User: The target is a Ner winged helix-turn-helix DNA-binding domain-containing protein from Rhodobacterales.

Target sequence: MQKEVALRENLKYRLRLLGHSFSSIAAELKINTGAVSNCCSGVIKSKRIQGAIAAKLGEDPAAIWPSRYADHPDQSQHENLQKEVQNNKAPGVP

Starting binder: LKRLIRRMPRVLEAIVNILSEMADNPDENPKLQRRIKRRILRYLRRSYRIWKRLKKAVKGRKKLSKEIADVIERIESLIEYLEGELEEEEAAAN

This is the structural model for those sequences.
Amino acid sequence: MQKEVALRENLKYRLRLLGHSFSSIAAELKINTGAVSNCCSGVIKSKRIQGAIAAKLGEDPAAIWPSRYADHPDQSQHENLQKEVQNNKAPGVP
Amino acid sequence: LKRLIRRMPRVLEAIVNILSEMADNPDENPKLQRRIKRRILRYLRRSYRIWKRLKKAVKGRKKLSKEIADVIERIESLIEYLEGELEEEEAAAN
Repeated sequence: MQKEVALRENLKYRLRLLGHSFSSIAAELKINTGAVSNCCSGVIKSKRIQGAIAAKLGEDPAAIWPSRYADHPDQSQHENLQKEVQNNKAPGVP
Repeated sequence: LKRLIRRMPRVLEAIVNILSEMADNPDENPKLQRRIKRRILRYLRRSYRIWKRLKKAVKGRKKLSKEIADVIERIESLIEYLEGELEEEEAAAN
């Protein structure tokens, strides 16, 4: 079971308790409801959508999605992980 | 084969980043965004067929089959997202 799907259902429940829904948030942002749902489940990772959800819950988006905000603000950390995988090629070989 | 399986997650992550940036900036060059989304969708649909064939070819190798299944699931989720986005944009364009 994918953890991000479980988080999406938890967020949906918490929003409903506060009188909100993915649909109402989508209407405020003028986007389709599927985009909100897909952002919660990690298919996309829109900061605009994440910020809107967090605002409704009264939380920091980084508290809800730590892994999406735990990445280095600089892209170099992600590239270093990719580079480490690719560095198995011999240094100095063309 | 193993090199392809390792590279595909990086390609999918790049696609997620591009689509997320478009979701954050929906008014920026909307015709260009739609064209890029259609190209990504075409790429993902071709990749889906290839990866389904790969999964059949390796069905006796449990670890490799699971890695391929994870890639297929991500491809499916992105295809579904893009089909929904392009359907909405087509309706709005009319």

All structures and binding changes here are computed predictions, not laboratory measurements.

I wonder if you could help me understand how the binder mutations Leu4Tyr, Arg10Tyr and Tyr81Met affect recognition of the target.

Reply: Predicted recognition suffers badly, and no reliable binding arrangement emerges. Of these residues, only Tyr81 in helix 3 holds a steady contact beforehand, lying against target Ala35, Asn38 and Ile44. Losing its ring may matter, but the three changes cannot be separated. The starting design remains the current lead.

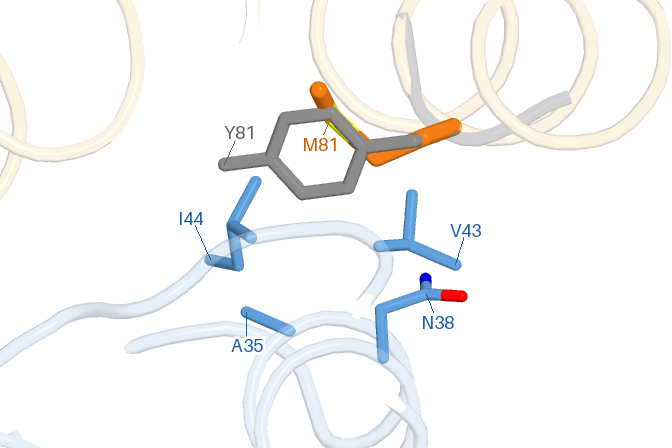
Tyr81Met near target Ala35, Asn38 and Ile44, with the old side chain gray, the new one orange and target residues blue. Dashes in these pictures mark polar contacts in a single prediction; the discussion ignores those that don't recur across predictions.

User: Is binding lower or higher after Ser20Phe, Ser77Asn and Leu78Phe?

Reply: Much lower, by prediction, with no dependable placement. Ser20 in helix 1 hydrogen-bonds to the backbone of target Lys45, which phenylalanine's side chain cannot do. Ser77 and Leu78 in helix 3 rest on target Val43, where larger residues may not fit.

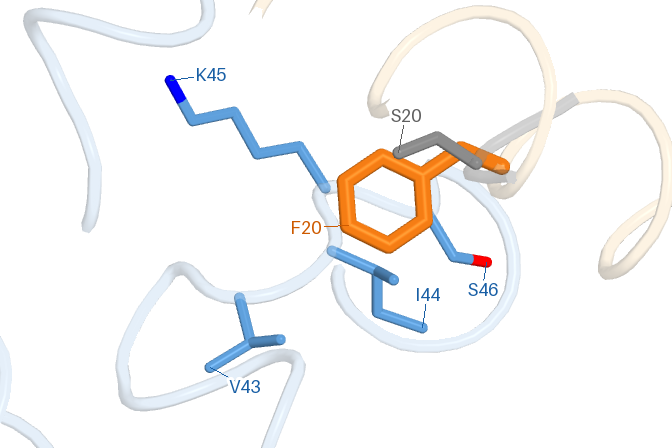
Ser20Phe beside target Lys45 and Ser46.

User: Evaluate Leu4Tyr with Tyr81Met: better binder, worse binder, or equivalent?

Reply: A far worse binder in the model, again without a convincing complex, so the first candidate's loss does not require Arg10Tyr. Since Leu4 has no steady contact, Tyr81Met is the likelier cause in this background.

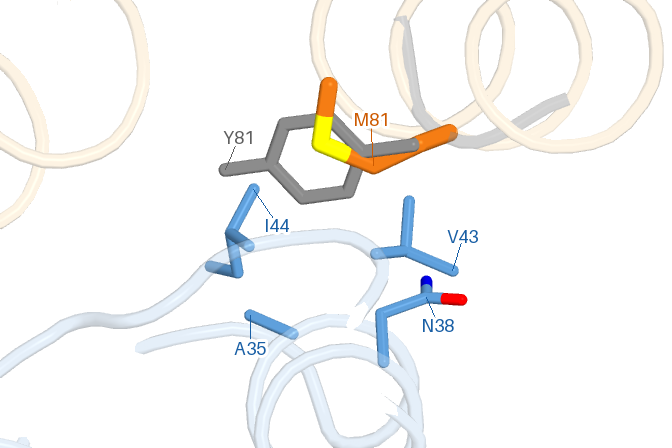
Tyr81Met beside target Ala35, Asn38 and Ile44.

User: What do Arg10Gln and Glu88Met do to affinity?

Reply: Nothing meaningful; predicted affinity holds steady. Position 10 in helix 1 has no lasting contact either way. In helix 3, Met88 keeps glutamate's contact with target Asn32 and adds Ile31, without apparent benefit. Neither mutation is kept.

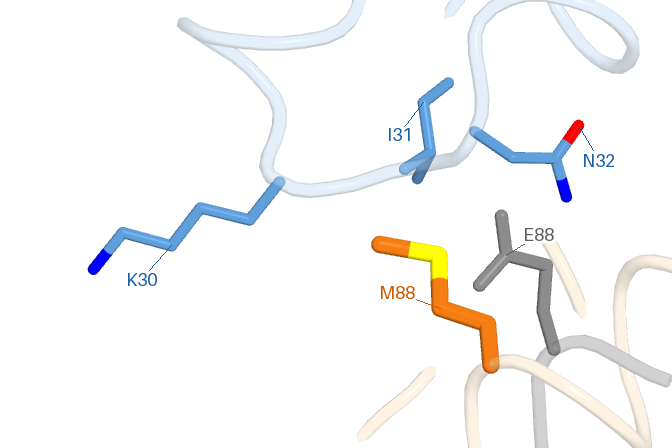
Glu88Met near target Ile31 and Asn32.

User: If the binder carried Asp24Gln and Glu85Lys, would binding get stronger?

Reply: No, it is predicted to weaken sharply, leaving no credible arrangement. Asp24 in helix 1 hydrogen-bonds to target Ser46 and the backbone of Lys47 and Arg48. A short carboxylate suits such backbone NH groups, whereas glutamine is longer and neutral. Glu85Lys also reverses the charge of a helix 3 residue that hydrogen-bonds to target Asn32.

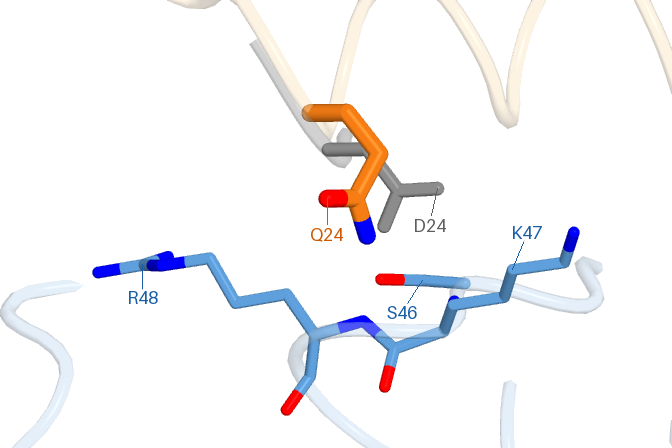
Asp24Gln beside target Ser46, Lys47 and Arg48.

User: Are Ala23Val and Arg61Lys likely to strengthen binding?

Reply: Yes, the prediction improves. Ala23 in helix 1 only grazes target Ile44, Ser46 and Arg48. Val23 settles against Ser46 and Ile49, and its backbone hydrogen-bonds to Arg48. The binder shifts, also bringing its Tyr43 onto target Ala90. Loop position 61 has no steady contact either way, so valine's fuller packing is the plausible explanation. This candidate becomes the current lead.

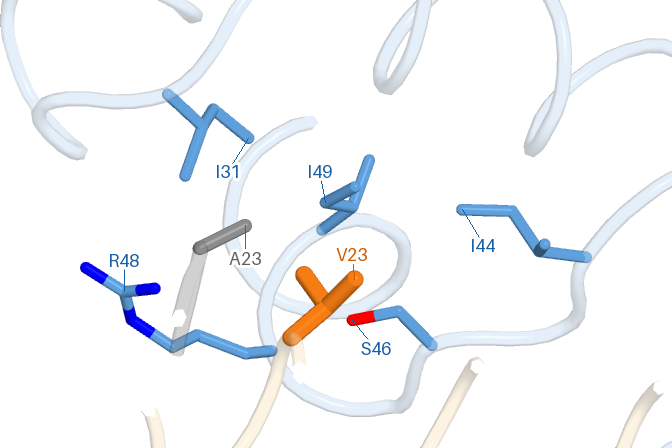
Ala23Val among target Ile44, Ser46, Arg48 and Ile49.

User: How do Arg10Tyr, Glu13Asp and Tyr81Met affect recognition?

Reply: Modelled recognition suffers. In helix 1, position 10 loses a contact the current lead makes with target Leu81, and the shorter Asp13 loses glutamate's salt bridge to target Lys45. Met81 retains only Ile44 among tyrosine's partners. As the binder shifts, its Tyr43 leaves target Ala90 and its Glu85 stops hydrogen-bonding to Asn32. The candidate is dropped.

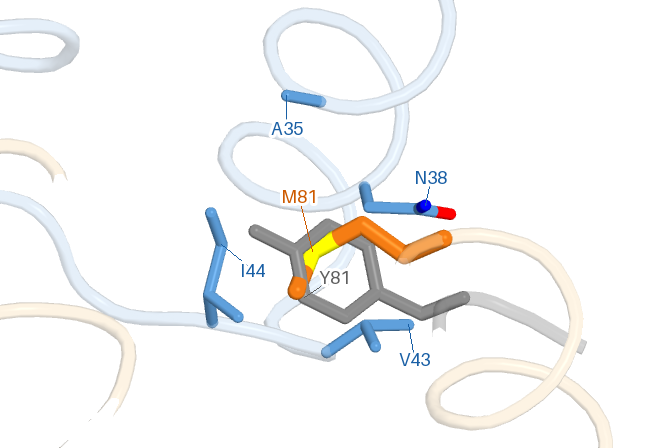
Tyr81Met with target Asn38, Val43 and Ile44.

User: Is binding lower or higher after Leu4Tyr, Asn17Lys and Gln33Arg?

Reply: Higher, in the prediction. Positions 4 and 17 in helix 1 and position 33 in helix 2 have no steady target contact before or after, so the contacts do not explain the gain. All three mutations join the current lead.

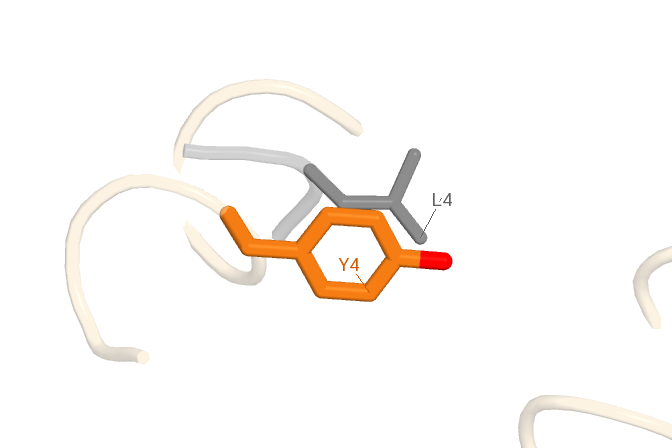
Leu4Tyr, with no target residue close enough to draw.

User: Do Val16Met and Glu85Asn make a better, worse or equivalent binder?

Reply: A worse one, as computed. Met16 in helix 1 touches target Ile44 and Lys45 just as valine does. The shorter, neutral Asn85 hardly reaches target Asn32 and loses the hydrogen bond, which may account for the decline. The current lead stands.

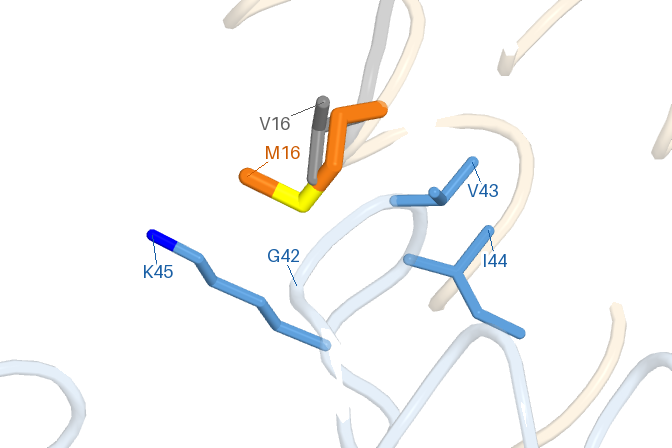
Val16Met beside target Ile44 and Lys45.

User: What do Glu13Lys, Val16Tyr and Glu73Trp do to affinity?

Reply: They lower predicted affinity greatly, and the binder's position becomes uncertain. Lys13 replaces the salt-bridge partner of target Lys45 with a like charge. Tyrosine adds bulk where Val16 meets target Ile44 and Lys45, as does tryptophan where Glu73 in helix 3 meets target Met1. Any of these could contribute.

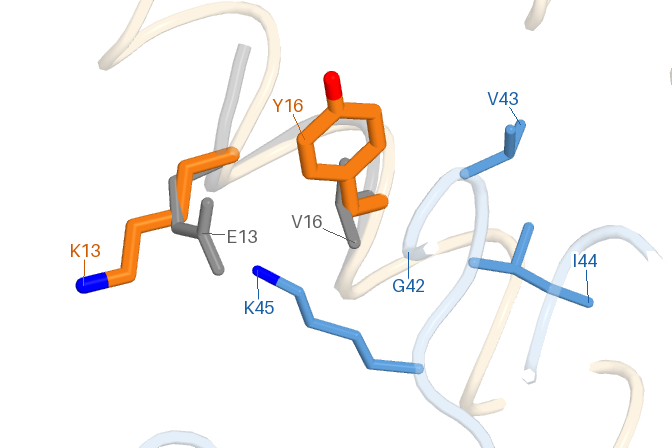
Val16Tyr and Glu13Lys near target Ile44 and Lys45.

User: Would binding get stronger with Asp24Lys and Glu73Ser?

Reply: No, it is expected to weaken severely, with no trustworthy complex. Lysine cannot accept the hydrogen bonds Asp24 does, and it brings positive charge toward target Lys47 and Arg48. The small Ser73 may also fall short of target Met1.

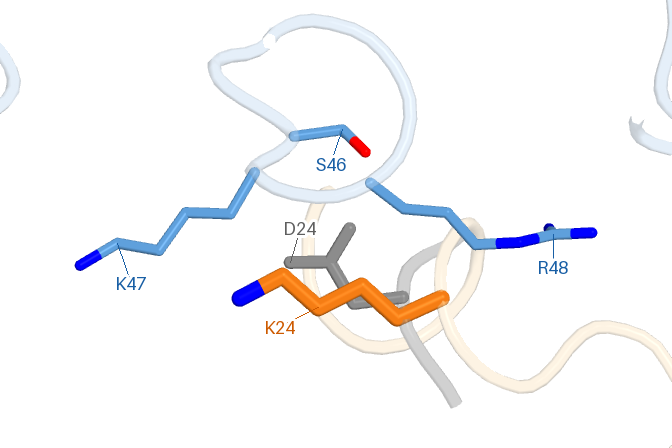
Asp24Lys with target Ser46, Lys47 and Arg48.

User: Are Glu13Pro, Asp24Leu and Arg74Tyr likely to strengthen binding?

Reply: No, the model has them weakening it greatly and finds no reliable fit. Leucine's side chain offers no hydrogen bonds to target Ser46, Lys47 or Arg48. Proline removes the salt bridge to target Lys45 and may distort helix 1. Arg74 in helix 3 has no steady contact to lose.

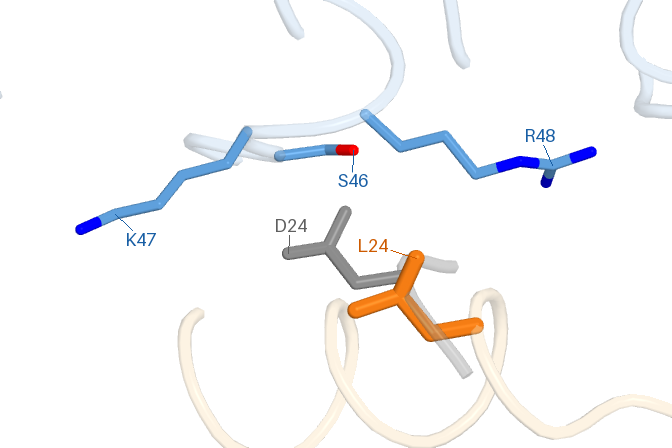
Asp24Leu near target Ser46, Lys47 and Arg48.

User: Can you help me understand the effect of Glu13Gln and Ser20Gly on recognition?

Reply: Recognition is predicted to suffer. Neutral Gln13 loses the salt bridge to target Lys45, while Gly20, lacking serine's hydroxyl, loses the hydrogen bond to that residue's backbone and merely brushes Lys45 and Ser46. New contacts of binder Val16 with target Val43 and binder Leu19 with target Ile44 apparently do not compensate. Neither mutation stays.

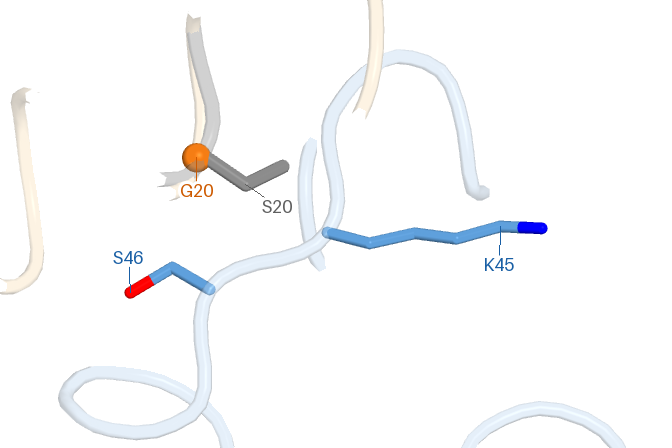
Ser20Gly beside target Lys45 and Ser46.

User: Is binding lower or higher after Glu13Asp and Tyr81Met?

Reply: Predicted binding is higher, although Asp13 gives up the salt bridge to target Lys45. Flexible Met81 keeps target Asn38 and Ile44 and trades Ala35 for hydrophobic Val43. The binder shifts: its Val23 reaches target Ile31, its Val16 leaves Lys45, and its Glu88 hydrogen-bonds to Asn32, which Glu85 now simply rests against.

This pair fares worse earlier, alongside Arg10Tyr and before the mutations at 4, 17 and 33, so its value seems to depend on context. This candidate is now the current lead.

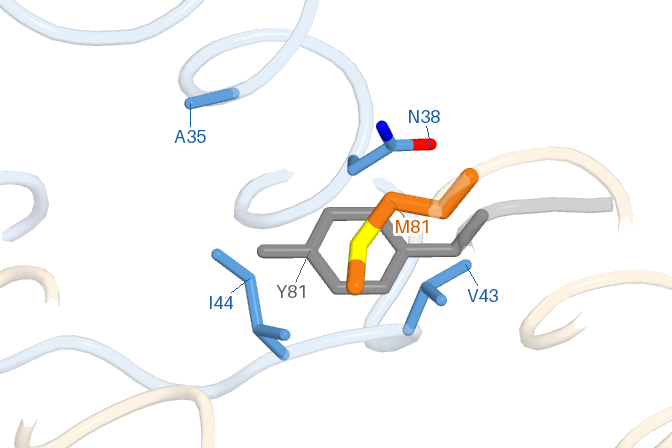
Tyr81Met among target Asn38, Val43 and Ile44.

User: Evaluate Val23Leu, Glu73Tyr and Ser77Met: better, worse or equivalent?

Reply: Far worse, by prediction, despite some added contacts. Leu23 keeps valine's partners and gains target Ala35, Tyr73 moves from target Met1 to Val5, and Met77 keeps Val43 while adding a backbone hydrogen bond to Asn38. The binder shifts, so its Met81 leaves target Val43 and its Glu88 loses its hydrogen bonds to Thr33. The extra bulk may push it out of a better fit. The current lead is unchanged.

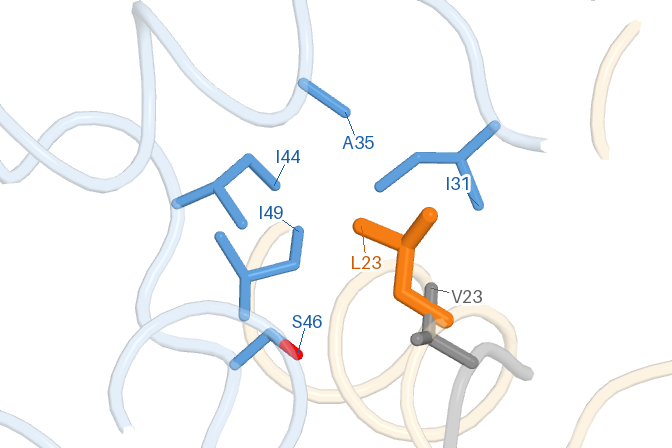
Val23Leu among target Ile31, Ala35, Ser46 and Ile49.

User: What do Asp24Glu and Glu73Tyr do to affinity?

Reply: Computed affinity falls steeply, with no dependable binding position. Glutamate preserves Asp24's charge, but its extra carbon may misplace the carboxylate against target Ser46, Lys47 and Arg48. Position 73, next to target Met1, changes too, so the cause is not isolated.

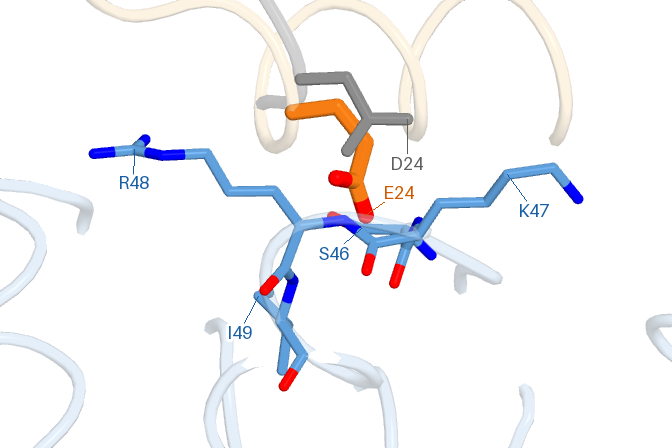
Asp24Glu beside target Ser46, Lys47 and Arg48.

User: If the binder carried Ser20Pro, Met81Arg and Glu88Lys, would binding get stronger?

Reply: No, predicted binding drops drastically and no clear complex forms. Proline removes the hydroxyl that bonds to the backbone of target Lys45 and may kink helix 1. Arginine puts charge beside hydrophobic target Val43 and Ile44. Lysine cannot replace Glu88 as a hydrogen-bond acceptor for target Asn32 and Thr33.

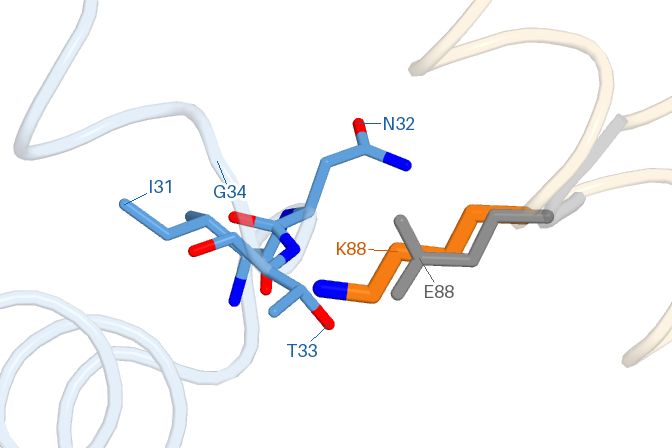
Glu88Lys near target Asn32 and Thr33.

User: Are Val16Tyr and Glu88Ser likely to strengthen binding?

Reply: No, they are predicted to weaken it greatly, leaving the placement unresolved. Tyrosine may crowd target Ile44, where the compact Val16 fits, and serine is probably too short to reproduce Glu88's hydrogen bonds to target Asn32 and Thr33.

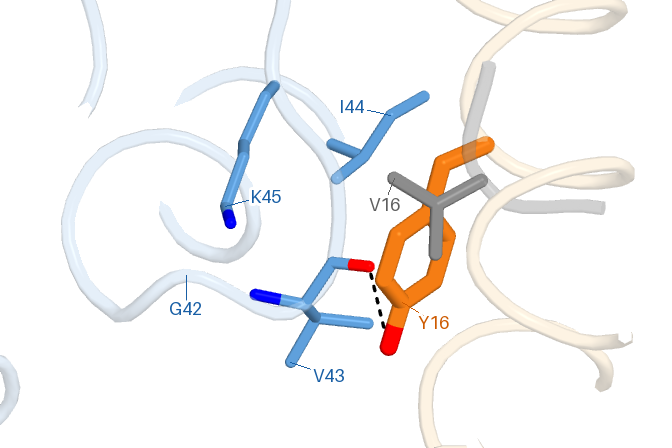
Val16Tyr beside target Val43 and Ile44.

User: How do Glu73Tyr and Glu89Asp affect recognition?

Reply: Modelled recognition looks essentially the same, and neither is kept. Tyr73 still touches target Met1, and Asp89 in helix 3 retains the hydrogen bond to target Asn32, though not glutamate's packing. This tolerance of Tyr73 suggests that Asp24Glu, and Val23Leu or Ser77Met, drive the earlier losses in its company.

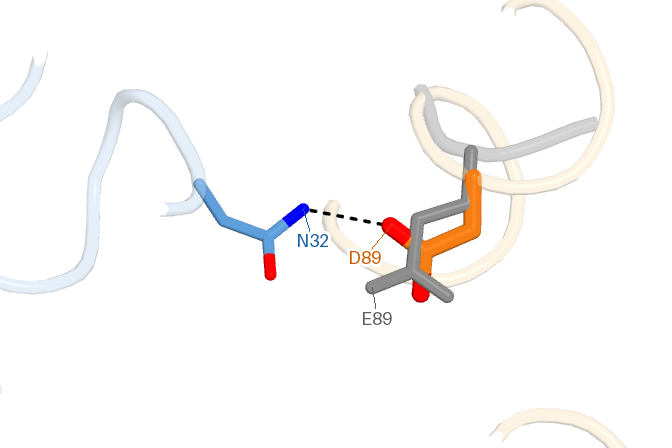
Glu89Asp beside target Asn32.

User: Which design is best overall, and what does this target want from a binder?

Reply: The best carries Leu4Tyr, Glu13Asp, Asn17Lys, Ala23Val, Gln33Arg, Arg61Lys and Tyr81Met. Its interface is confidently modelled, and its predicted binding is far better than the starting design's.

Final binder: LKRYIRRMPRVLDAIVKILSEMVDNPDENPKLRRRIKRRILRYLRRSYRIWKRLKKAVKGKKKLSKEIADVIERIESLIEMLEGELEEEEAAAN

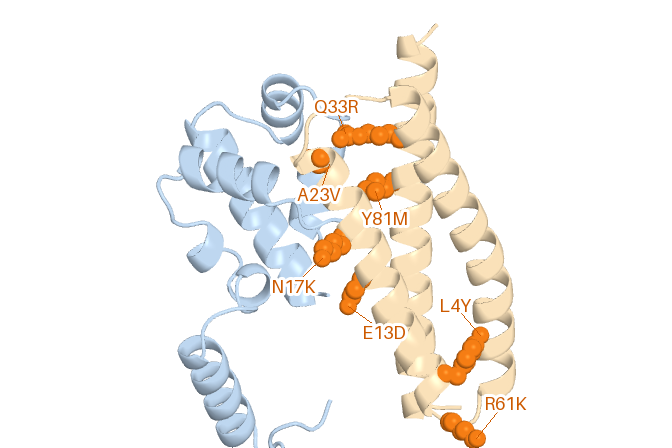
The final complex, with the target pale blue, the binder pale orange and side chains that differ from the start as orange spheres.

In binder helix 1, the predictions favor Asp24 for hydrogen bonding to target Ser46, Lys47 and Arg48, and Ser20 for the backbone of Lys45. They favor compact hydrophobic residues nearby: Val16 against target Ile44, and Val23 against Ile31 and Ile49.

In helix 3, they favor small Ser77 and aliphatic Leu78 on target Val43 and, in the final context, flexible Met81 across Asn38, Val43 and Ile44. Glutamates at 85, 88 and 89 suit target Asn32, with Glu88 also bonding to Thr33. Positions 73 and 89 allow some variation, and the salt bridge from position 13 appears dispensable.

The predictions argue against replacing Asp24, even with glutamate, or Ser20. They also disfavor extra bulk at 16 and 77, residues larger than valine at 23, proline in helix 1 and positive charge at 81, 85 or 88. Because these mutations all come in combinations, each individual preference remains an inference.